# Fitting a nanobody to a two-component regulator

The site on this target, a two-component transcriptional regulator from Acetobacteraceae, posed a problem of mixed chemistry. A helix displayed greasy side chains close to acidic ones, and a loop ran alongside it. A binder had to cover nonpolar surface without leaving nearby charges and backbone groups stripped of water and short of partners.

The target sequence was: MPDRVSVLLVEDDFLIRACLAEFLQDQDLVVHEADSQAEALLHLDSTAPVSVVITDISLPDGDGRAVAQHARARRPTMPVIYISGYGDTVAREHDAFSRFISKPYSMRDVLDAVRALTQAAPARQ

The binder, a nanobody, started as: QLQLVESGGGLVQAGGSMRLSCAASRNFDIDLVGWHRQAPGKQRELVAKIRKGRSGAADSVKGRFTISRDNTKNTVYLQMNSLKVEDTAVYYCAAIEGDDLQKYWGQGTQVTVSS

Predicted structure:
Amino acid sequence: MPDRVSVLLVEDDFLIRACLAEFLQDQDLVVHEADSQAEALLHLDSTAPVSVVITDISLPDGDGRAVAQHARARRPTMPVIYISGYGDTVAREHDAFSRFISKPYSMRDVLDAVRALTQAAPARQ
Amino acid sequence: QLQLVESGGGLVQAGGSMRLSCAASRNFDIDLVGWHRQAPGKQRELVAKIRKGRSGAADSVKGRFTISRDNTKNTVYLQMNSLKVEDTAVYYCAAIEGDDLQKYWGQGTQVTVSS
């Protein structure tokens, strides 16, 4: 059986985090939750697999870009989905490993970004 | 627009019971509902939450408060037993609805527990 995609979801609002986590789990994703930069970094330092990081840019104890930098120090190609709010300063260039989603967003937008970043690239001959 | 209206608050003696209701203006689809409270001079805190029949309560009220949902009435209840003076607060109902994670708050209902 292929391994399921695993998500590290970094969101400080517990109601939003619970809803989004359950939605992604219903889509057969493994979801690990973090409510802060500190908790996210502890998870990234563990041996649990992470296929993609979903993080708010603004966190109560830091910044989602710092979470991404930490993840990419170990795995430079770590896919990251950034969630930006109205007050966030946003560099919004999508690339092969990054997606930016503005609030308000739909949970489907998040799922689509996960699938876009975690699906295998077409085979090269 | 989803509207949430809390009711059932008031004055109660310590050791007593009270049930709060959170009535929604329409059916909830894919919703999480939480009860929060804010005591004078304190930050708002989660008290209990429910989604898809799974429920939980904060440690400070565990075993005394129970959240439940009646889907036929679009209403969520907070049953509060063994009330203490420190449970005195404004209680707020909050809900997350829809694919776009819209968050809604009620206006709150005062609960006052007298010794």
């Amino acid at each position: 059986m292929p391994d399921r995609v695993s998500v590290l979801l970094v969101e400080d609002d517990f109601l939003i985090r619970a809803c989004l986590a359950e939605f992604l789990q219903d889509q057969d994703l493994v979801v690990h939750e973090a409510d802060s930069q500190a908790e996210a970094l502890l998870h990234l330092d563990s041996t649990a697999p992470v296929s993609v990081v979903i993080t708010d840019i603004s966190l109560p104890d830091g910044d989602g870009r710092a979470v991404a930098q930490h993840a990419r120090a170990r795995r430079p190609t770590m896919p990251v989905i950034y969630i930006s709010g109205y007050g966030d300063t946003v560099a919004r260039e999508h690339d092969a490993f990054s997606r930016f989603i503005s609030k308000p967003y739909s949970m489907r937008d998040v799922l689509d970004a996960v699938r876009a970043l975690t699906q295998a690239a077409p085979a090269r001959q | 627009q989803l509207q949430l209206v809390e009711s059932g608050g008031g004055l109660v003696q310590a050791g007593g019971s009270m049930r709060l209701s959170c009535a929604a203006s329409r059916n909830f689809d894919i919703d999480l509902v939480g009860w929060h409270r804010q005591a004078p001079g304190k930050q708002r805190e989660l008290v209990a939450k429910i989604r898809k029949g799974r429920s939980g309560a904060a440690d400070s009220v565990k075993g005394r408060f129970t959240i439940s949902r009646d889907n036929t009435k679009n209403t969520v209840y907070l049953q509060m037993n063994s009330l203490k003076v420190e449970d005195t607060a404004v209680y707020y109902c909050a809900a997350i609805e829809g694919d776009d994670l819209q968050k809604y708050w009620g206006q709150g209902t005062q609960v006052t527990v007298s010794s």

Residues are numbered sequentially along each chain, not by an antibody scheme. All structures and outcomes here were computed, and none was confirmed by experiment.

In the starting model, the nanobody's three binding loops, CDR1 to CDR3, divided the site. CDR1 lay on the target helix at Leu15 and Cys19, CDR2 reached Phe14, Glu22 and Asp26, and CDR3 spanned the helix and the loop around Tyr105. Each mutant was built from and compared with the working design, the best one up to that point.

## The nonpolar face of the helix

Relative to the starting design, Ile96Val seemed to leave predicted complex formation unaffected. This CDR3 isoleucine rested on the target's Leu15 and Cys19. Valine, also branched but one carbon smaller, kept those contacts and touched Ile16 as well, so the extra carbon appeared dispensable. Isoleucine stayed.

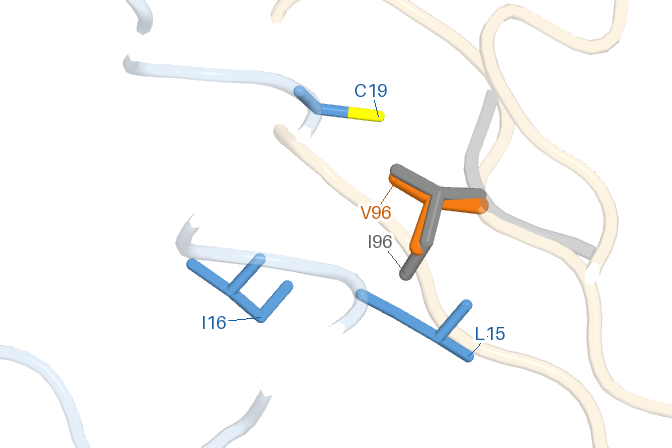
Ile96Val is shown with the old side chain in gray, the new one in orange, and target Leu15, Ile16 and Cys19 in blue. Throughout, dashed lines are the polar contacts of just the one model drawn; a bond that most other predictions lack is treated as absent in the text.

The computed verdict on Leu32Met was an improvement. In CDR1, leucine had covered the target's Leu15 and Cys19, and methionine extended that coverage to Ala18. Its longer, unbranched chain probably followed the helix surface more closely. The binder's Asp31 also met target Cys19, and its Arg54 gained a salt bridge to target Asp26. Met32 entered the working design.

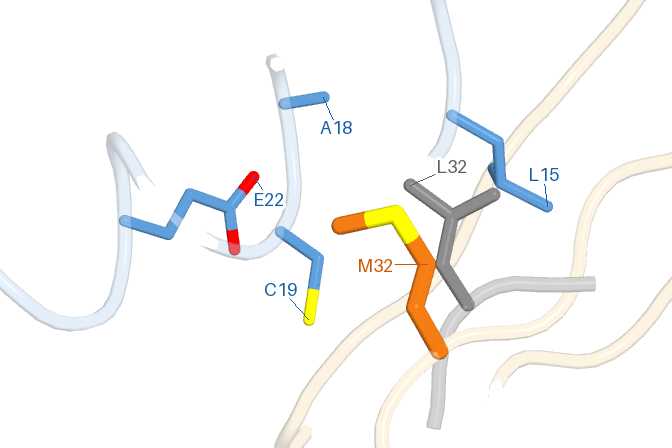
Leu32Met is shown beside target Leu15, Ala18, Cys19 and Glu22.

## CDR3 along the target's loop

With Gln102Lys, the binder's engagement with the target was expected to be preserved. The CDR3 glutamine only grazed target Pro104, and lysine found no lasting partner, so there seemed little to lose. The binder's framework residue His36 picked up contact with target Leu15, but the replacement was not kept.

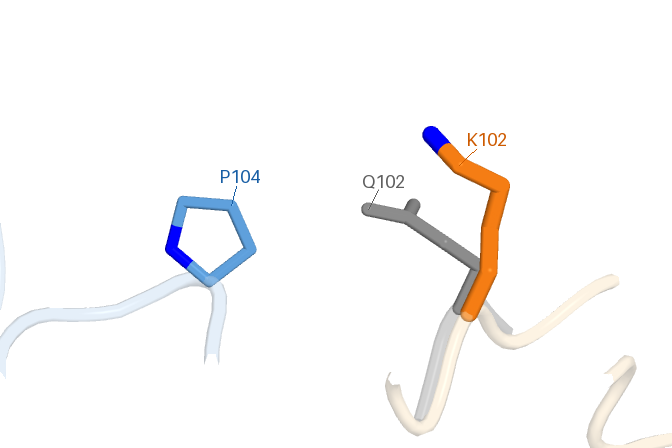
Gln102Lys is shown near target Pro104.

Against the working design, Gly98Pro was predicted to favor complex formation. Glycine had hardly reached target Met107, whereas proline lay against it and formed a hydrogen bond with it, backbone to backbone, taking over that role from binder Asp99. The backbones of binder Asp100 and Leu101 also bonded to that of target Tyr105, although Asp31 and Arg51 left target Cys19. Proline restricts backbone motion and may have held CDR3 in a shape suited to this pairing. It was carried forward.

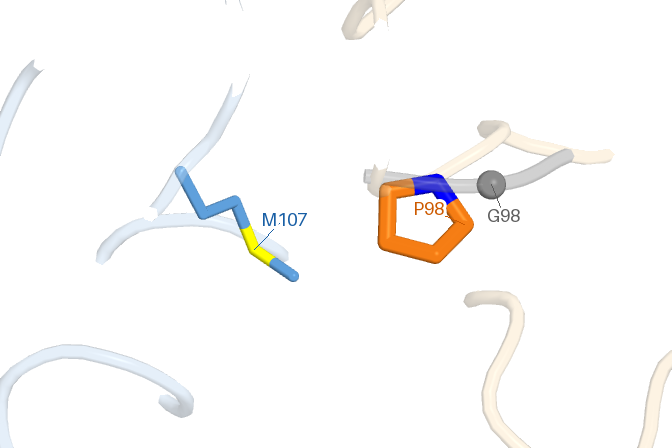
Gly98Pro is shown with target Met107.

Gln102Thr amounted to a predicted setback and was dropped. With Pro98 in place, the binder's Gln102 now rested on target Pro104, a contact the shorter threonine did not sustain. The backbone bond from Pro98 to target Met107 also went, as did salt bridges from binder Lys49 and Arg51 to target Glu22 and Asp26, respectively. Position 102 may have mattered more once it had a contact to lose.

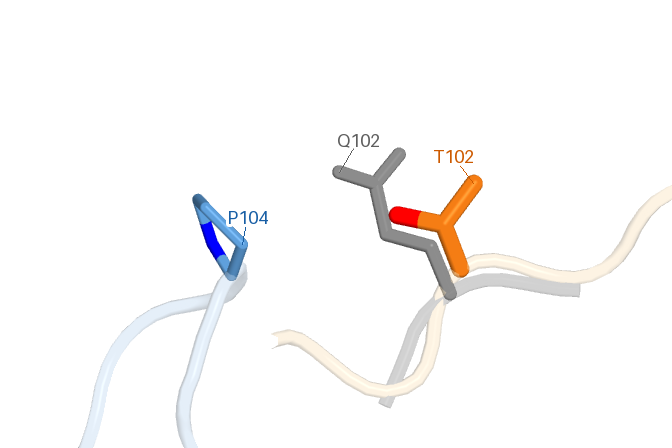
Gln102Thr is shown near target Pro104.

On taking up Asp100Tyr, the binder was expected to engage the target less well. Aspartate had made a backbone hydrogen bond to target Tyr105, and tyrosine exchanged it for packing against the same residue. Meanwhile binder Pro98 lost its hold on target Met107. The ring apparently did not repay the disturbed backbone pairing, and Asp100 stayed.

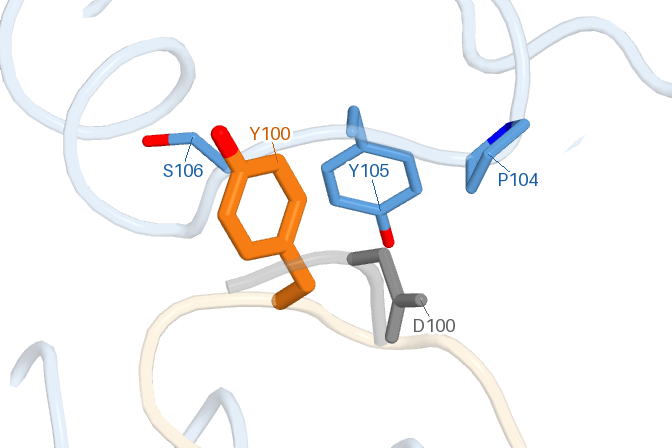
Asp100Tyr is shown alongside target Pro104, Tyr105 and Ser106.

## Around the target's Leu15

Compared with the working design, Met32His appeared to disfavor the modelled complex strongly. Methionine had lain across the target's Leu15, Ala18 and Cys19, but the mutant could not be placed reliably, leaving no new contacts to interpret. A rigid, polar ring was plausibly a poor match for that greasy patch. Met32 remained.

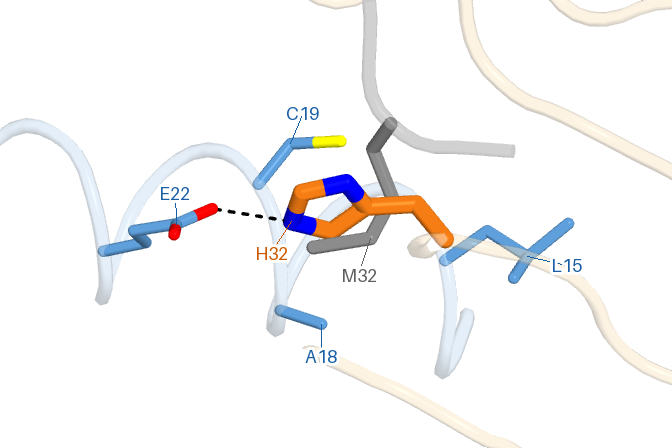
Met32His is shown with target Leu15, Ala18, Cys19 and Glu22.

For Ala94Tyr, the prediction was a large setback. Alanine, at the base of CDR3, only brushed target Leu15. Tyrosine pressed against it, but binder Met32 lost the target's Leu15 and Ala18, and binder Lys49 lost Phe14. The bulky ring probably crowded other side chains off the helix, so its own contact came at a high price. Alanine was retained.

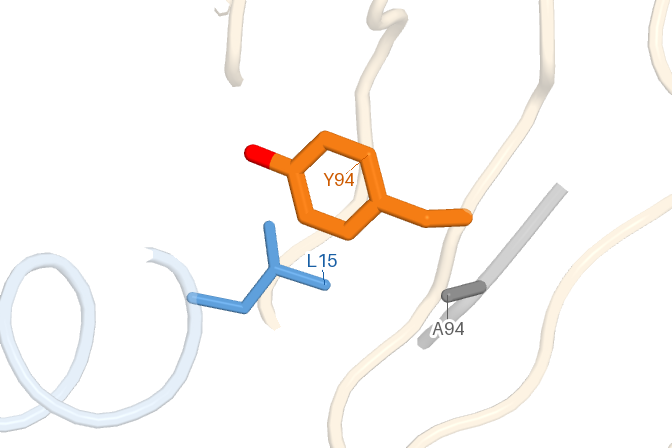
Ala94Tyr is shown next to target Leu15.

## Where helix and loop meet

With Leu101Met, predicted engagement was greatly enhanced. The CDR3 leucine had touched the target's Tyr105 and Met107. Methionine kept these contacts and the backbone bond to Tyr105, and also reached Ser106 and, on the helix, Cys19. A slender, flexible chain seemed able to join the two parts of the site. Although binder Lys49 lost its salt bridge to target Glu22, this mutant became the working design.

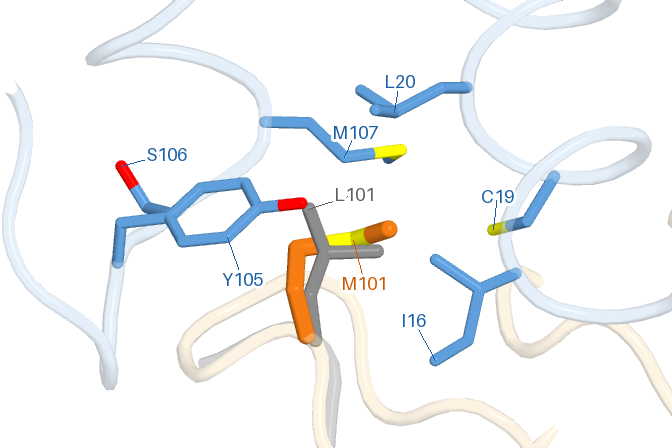
Leu101Met is shown among target Ile16, Cys19, Leu20, Tyr105, Ser106 and Met107.

Relative to that design, Met101Tyr was predicted to disfavor complex formation sharply. Methionine had spanned helix and loop, whereas the tyrosine mutant gave no trustworthy bound arrangement. Contacts therefore could not explain the result, though a stiff ring may have fitted the junction badly. Met101 stayed.

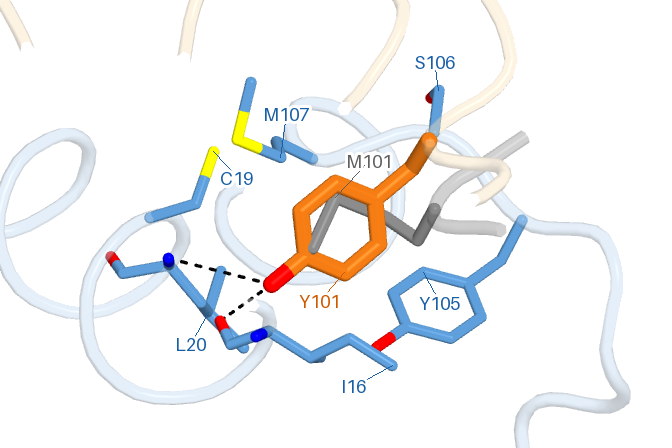
Met101Tyr is shown with target Ile16, Cys19, Leu20, Tyr105, Ser106 and Met107.

Ile96Val, tried in this newer background, was computed to be a neutral change. Isoleucine and valine each touched the target's Leu15, Ile16 and Cys19, and an added contact between binder Lys103 and target Leu15 brought no evident benefit. Either branched side chain seemed adequate, and isoleucine was again kept.

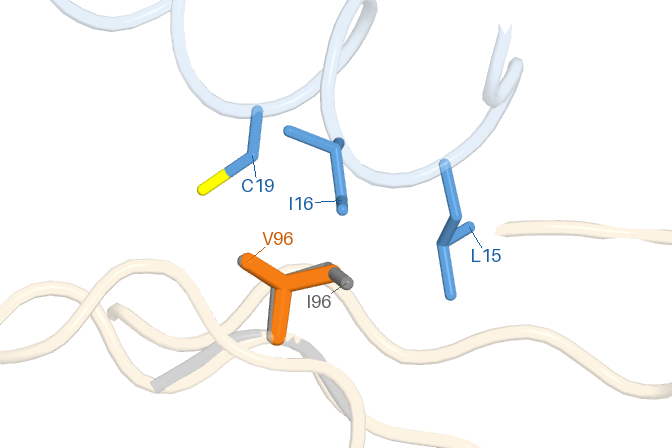
Ile96Val is shown against target Leu15, Ile16 and Cys19.

A binder carrying Asp100Gly was expected to have impaired engagement. Glycine preserved the backbone bond to target Tyr105, but binder Pro98 lost its bond to target Met107, and CDR2 contacts shifted, with both gains and losses. Because tyrosine here had broken the same Pro98 bond, aspartate may have helped indirectly by maintaining the shape of CDR3. It was retained.

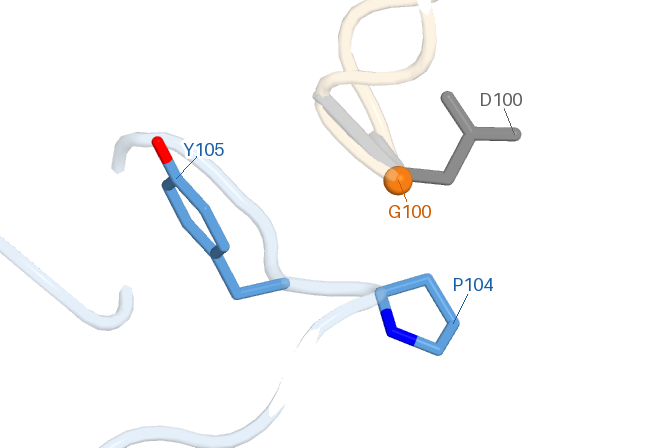
Asp100Gly is shown near target Pro104 and Tyr105.

## CDR2 and CDR3 across the helix

Set against the working design, Lys49Met seemed to disfavor the predicted complex and was not adopted. The CDR2 lysine lay on the target's Phe14 and Ala18. Methionine kept these and added Leu15, yet binder Lys52 lost its salt bridge to target Asp26. Positive charge near the acidic residues may have been useful even though Lys49 no longer formed a salt bridge itself.

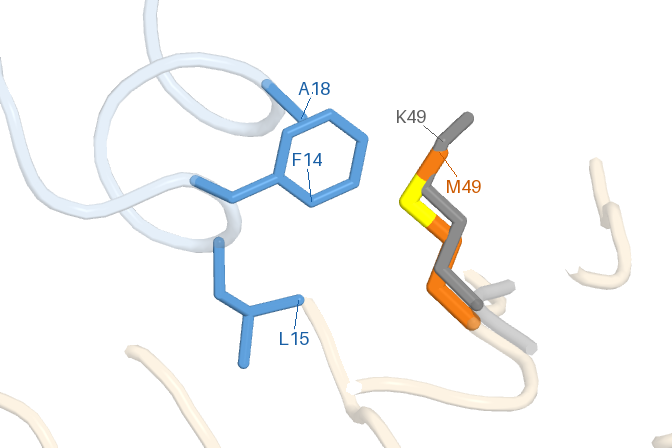
Lys49Met is shown beside target Phe14, Leu15 and Ala18.

The computed result for Arg51Phe was a severe setback. This CDR2 arginine had formed salt bridges with the target's Glu22 and Asp26. Phenylalanine touched Cys19, Glu22, Phe23 and Met107 on the target but offered the acids no countercharge. Broader packing apparently could not replace the ion pairs, so arginine stayed.

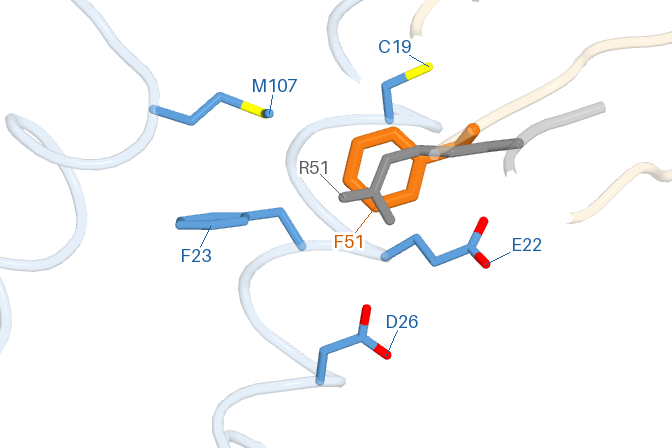
Arg51Phe is shown among target Cys19, Glu22, Phe23, Asp26 and Met107.

With Met101Phe in CDR3, modelled engagement was badly impaired. The ring kept methionine's packing partners and added the target's Ile16 and Leu20, but the backbone bond to Tyr105 disappeared. So did the bond from binder Pro98 to target Met107 and the salt bridges from binder Arg51 and Lys52 to target Asp26. Together with the tyrosine mutant, this suggested that the junction could not take an aromatic ring without disturbing its surroundings. Methionine was kept.

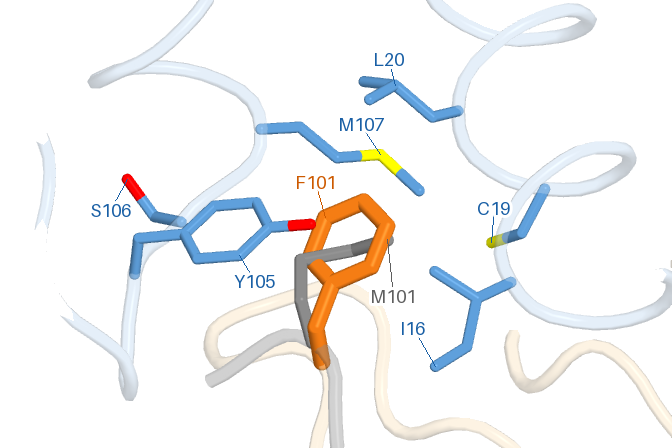
Met101Phe is shown among target Ile16, Cys19, Leu20, Tyr105, Ser106 and Met107.

Relative to the working design, Arg54Tyr was predicted to disfavor complex formation heavily. Tyrosine still leaned on target Glu22, as the CDR2 arginine had, but the salt bridges to Glu22 and Asp26 were gone. As at position 51, lost charge was the likely cause, and arginine remained.

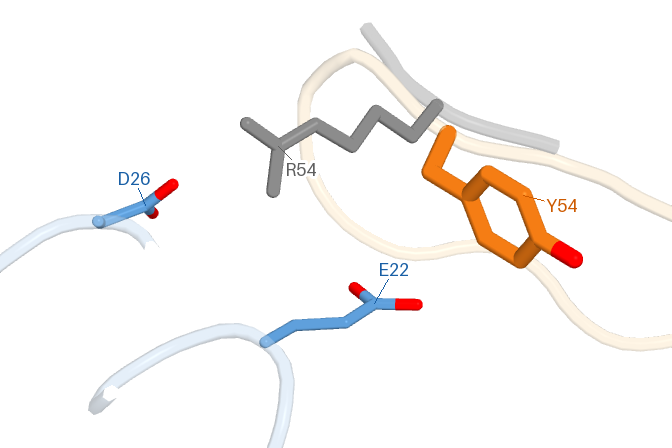
Arg54Tyr is shown with target Glu22 and Asp26.

Lys49Glu came out as a predicted setback and was left behind. Glutamate stayed on target Phe14 and traded Ala18 for Leu15, while binder Arg51 lost its salt bridge to target Asp26. A negative charge plausibly suited this acidic neighborhood poorly, although the similar result with neutral methionine suggested that losing lysine was enough to do harm.

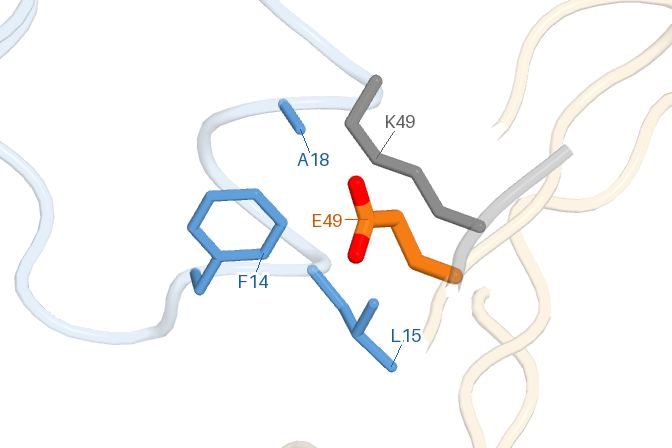
Lys49Glu is shown beside target Phe14, Leu15 and Ala18.

## The interface as a whole

The best design overall was Leu32Met + Gly98Pro + Leu101Met. It had a confidently modelled interface and was predicted to engage the target far better than the starting nanobody.

Its sequence was: QLQLVESGGGLVQAGGSMRLSCAASRNFDIDMVGWHRQAPGKQRELVAKIRKGRSGAADSVKGRFTISRDNTKNTVYLQMNSLKVEDTAVYYCAAIEPDDMQKYWGQGTQVTVSS

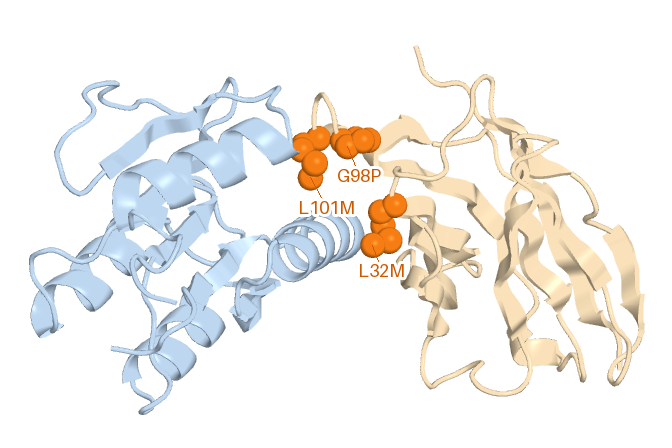
The whole complex is shown with the target in pale blue, the binder in pale orange, and the side chains of Leu32Met + Gly98Pro + Leu101Met as orange spheres.

For this target, the predictions favored flexible nonpolar side chains at the center of the interface: methionine at binder position 32 over target Leu15, Ala18 and Cys19, and methionine at 101 between helix and loop. Isoleucine or valine served at 96. Along the target's loop, they favored a CDR3 with Pro98, Asp100 and Gln102, which appeared to support backbone pairing with target Tyr105 and Met107. Facing target Glu22 and Asp26, they favored positive charge, above all arginine at binder positions 51 and 54, with lysine nearby at 49.

The predictions argued against aromatic rings at binder positions 32, 94, 100 and 101, glycine at 100, threonine at 102, and loss of the positive charges at 49, 51 or 54. Extra packing was not favored when it cost the binder its backbone pairing with the loop or its salt bridges to target Asp26.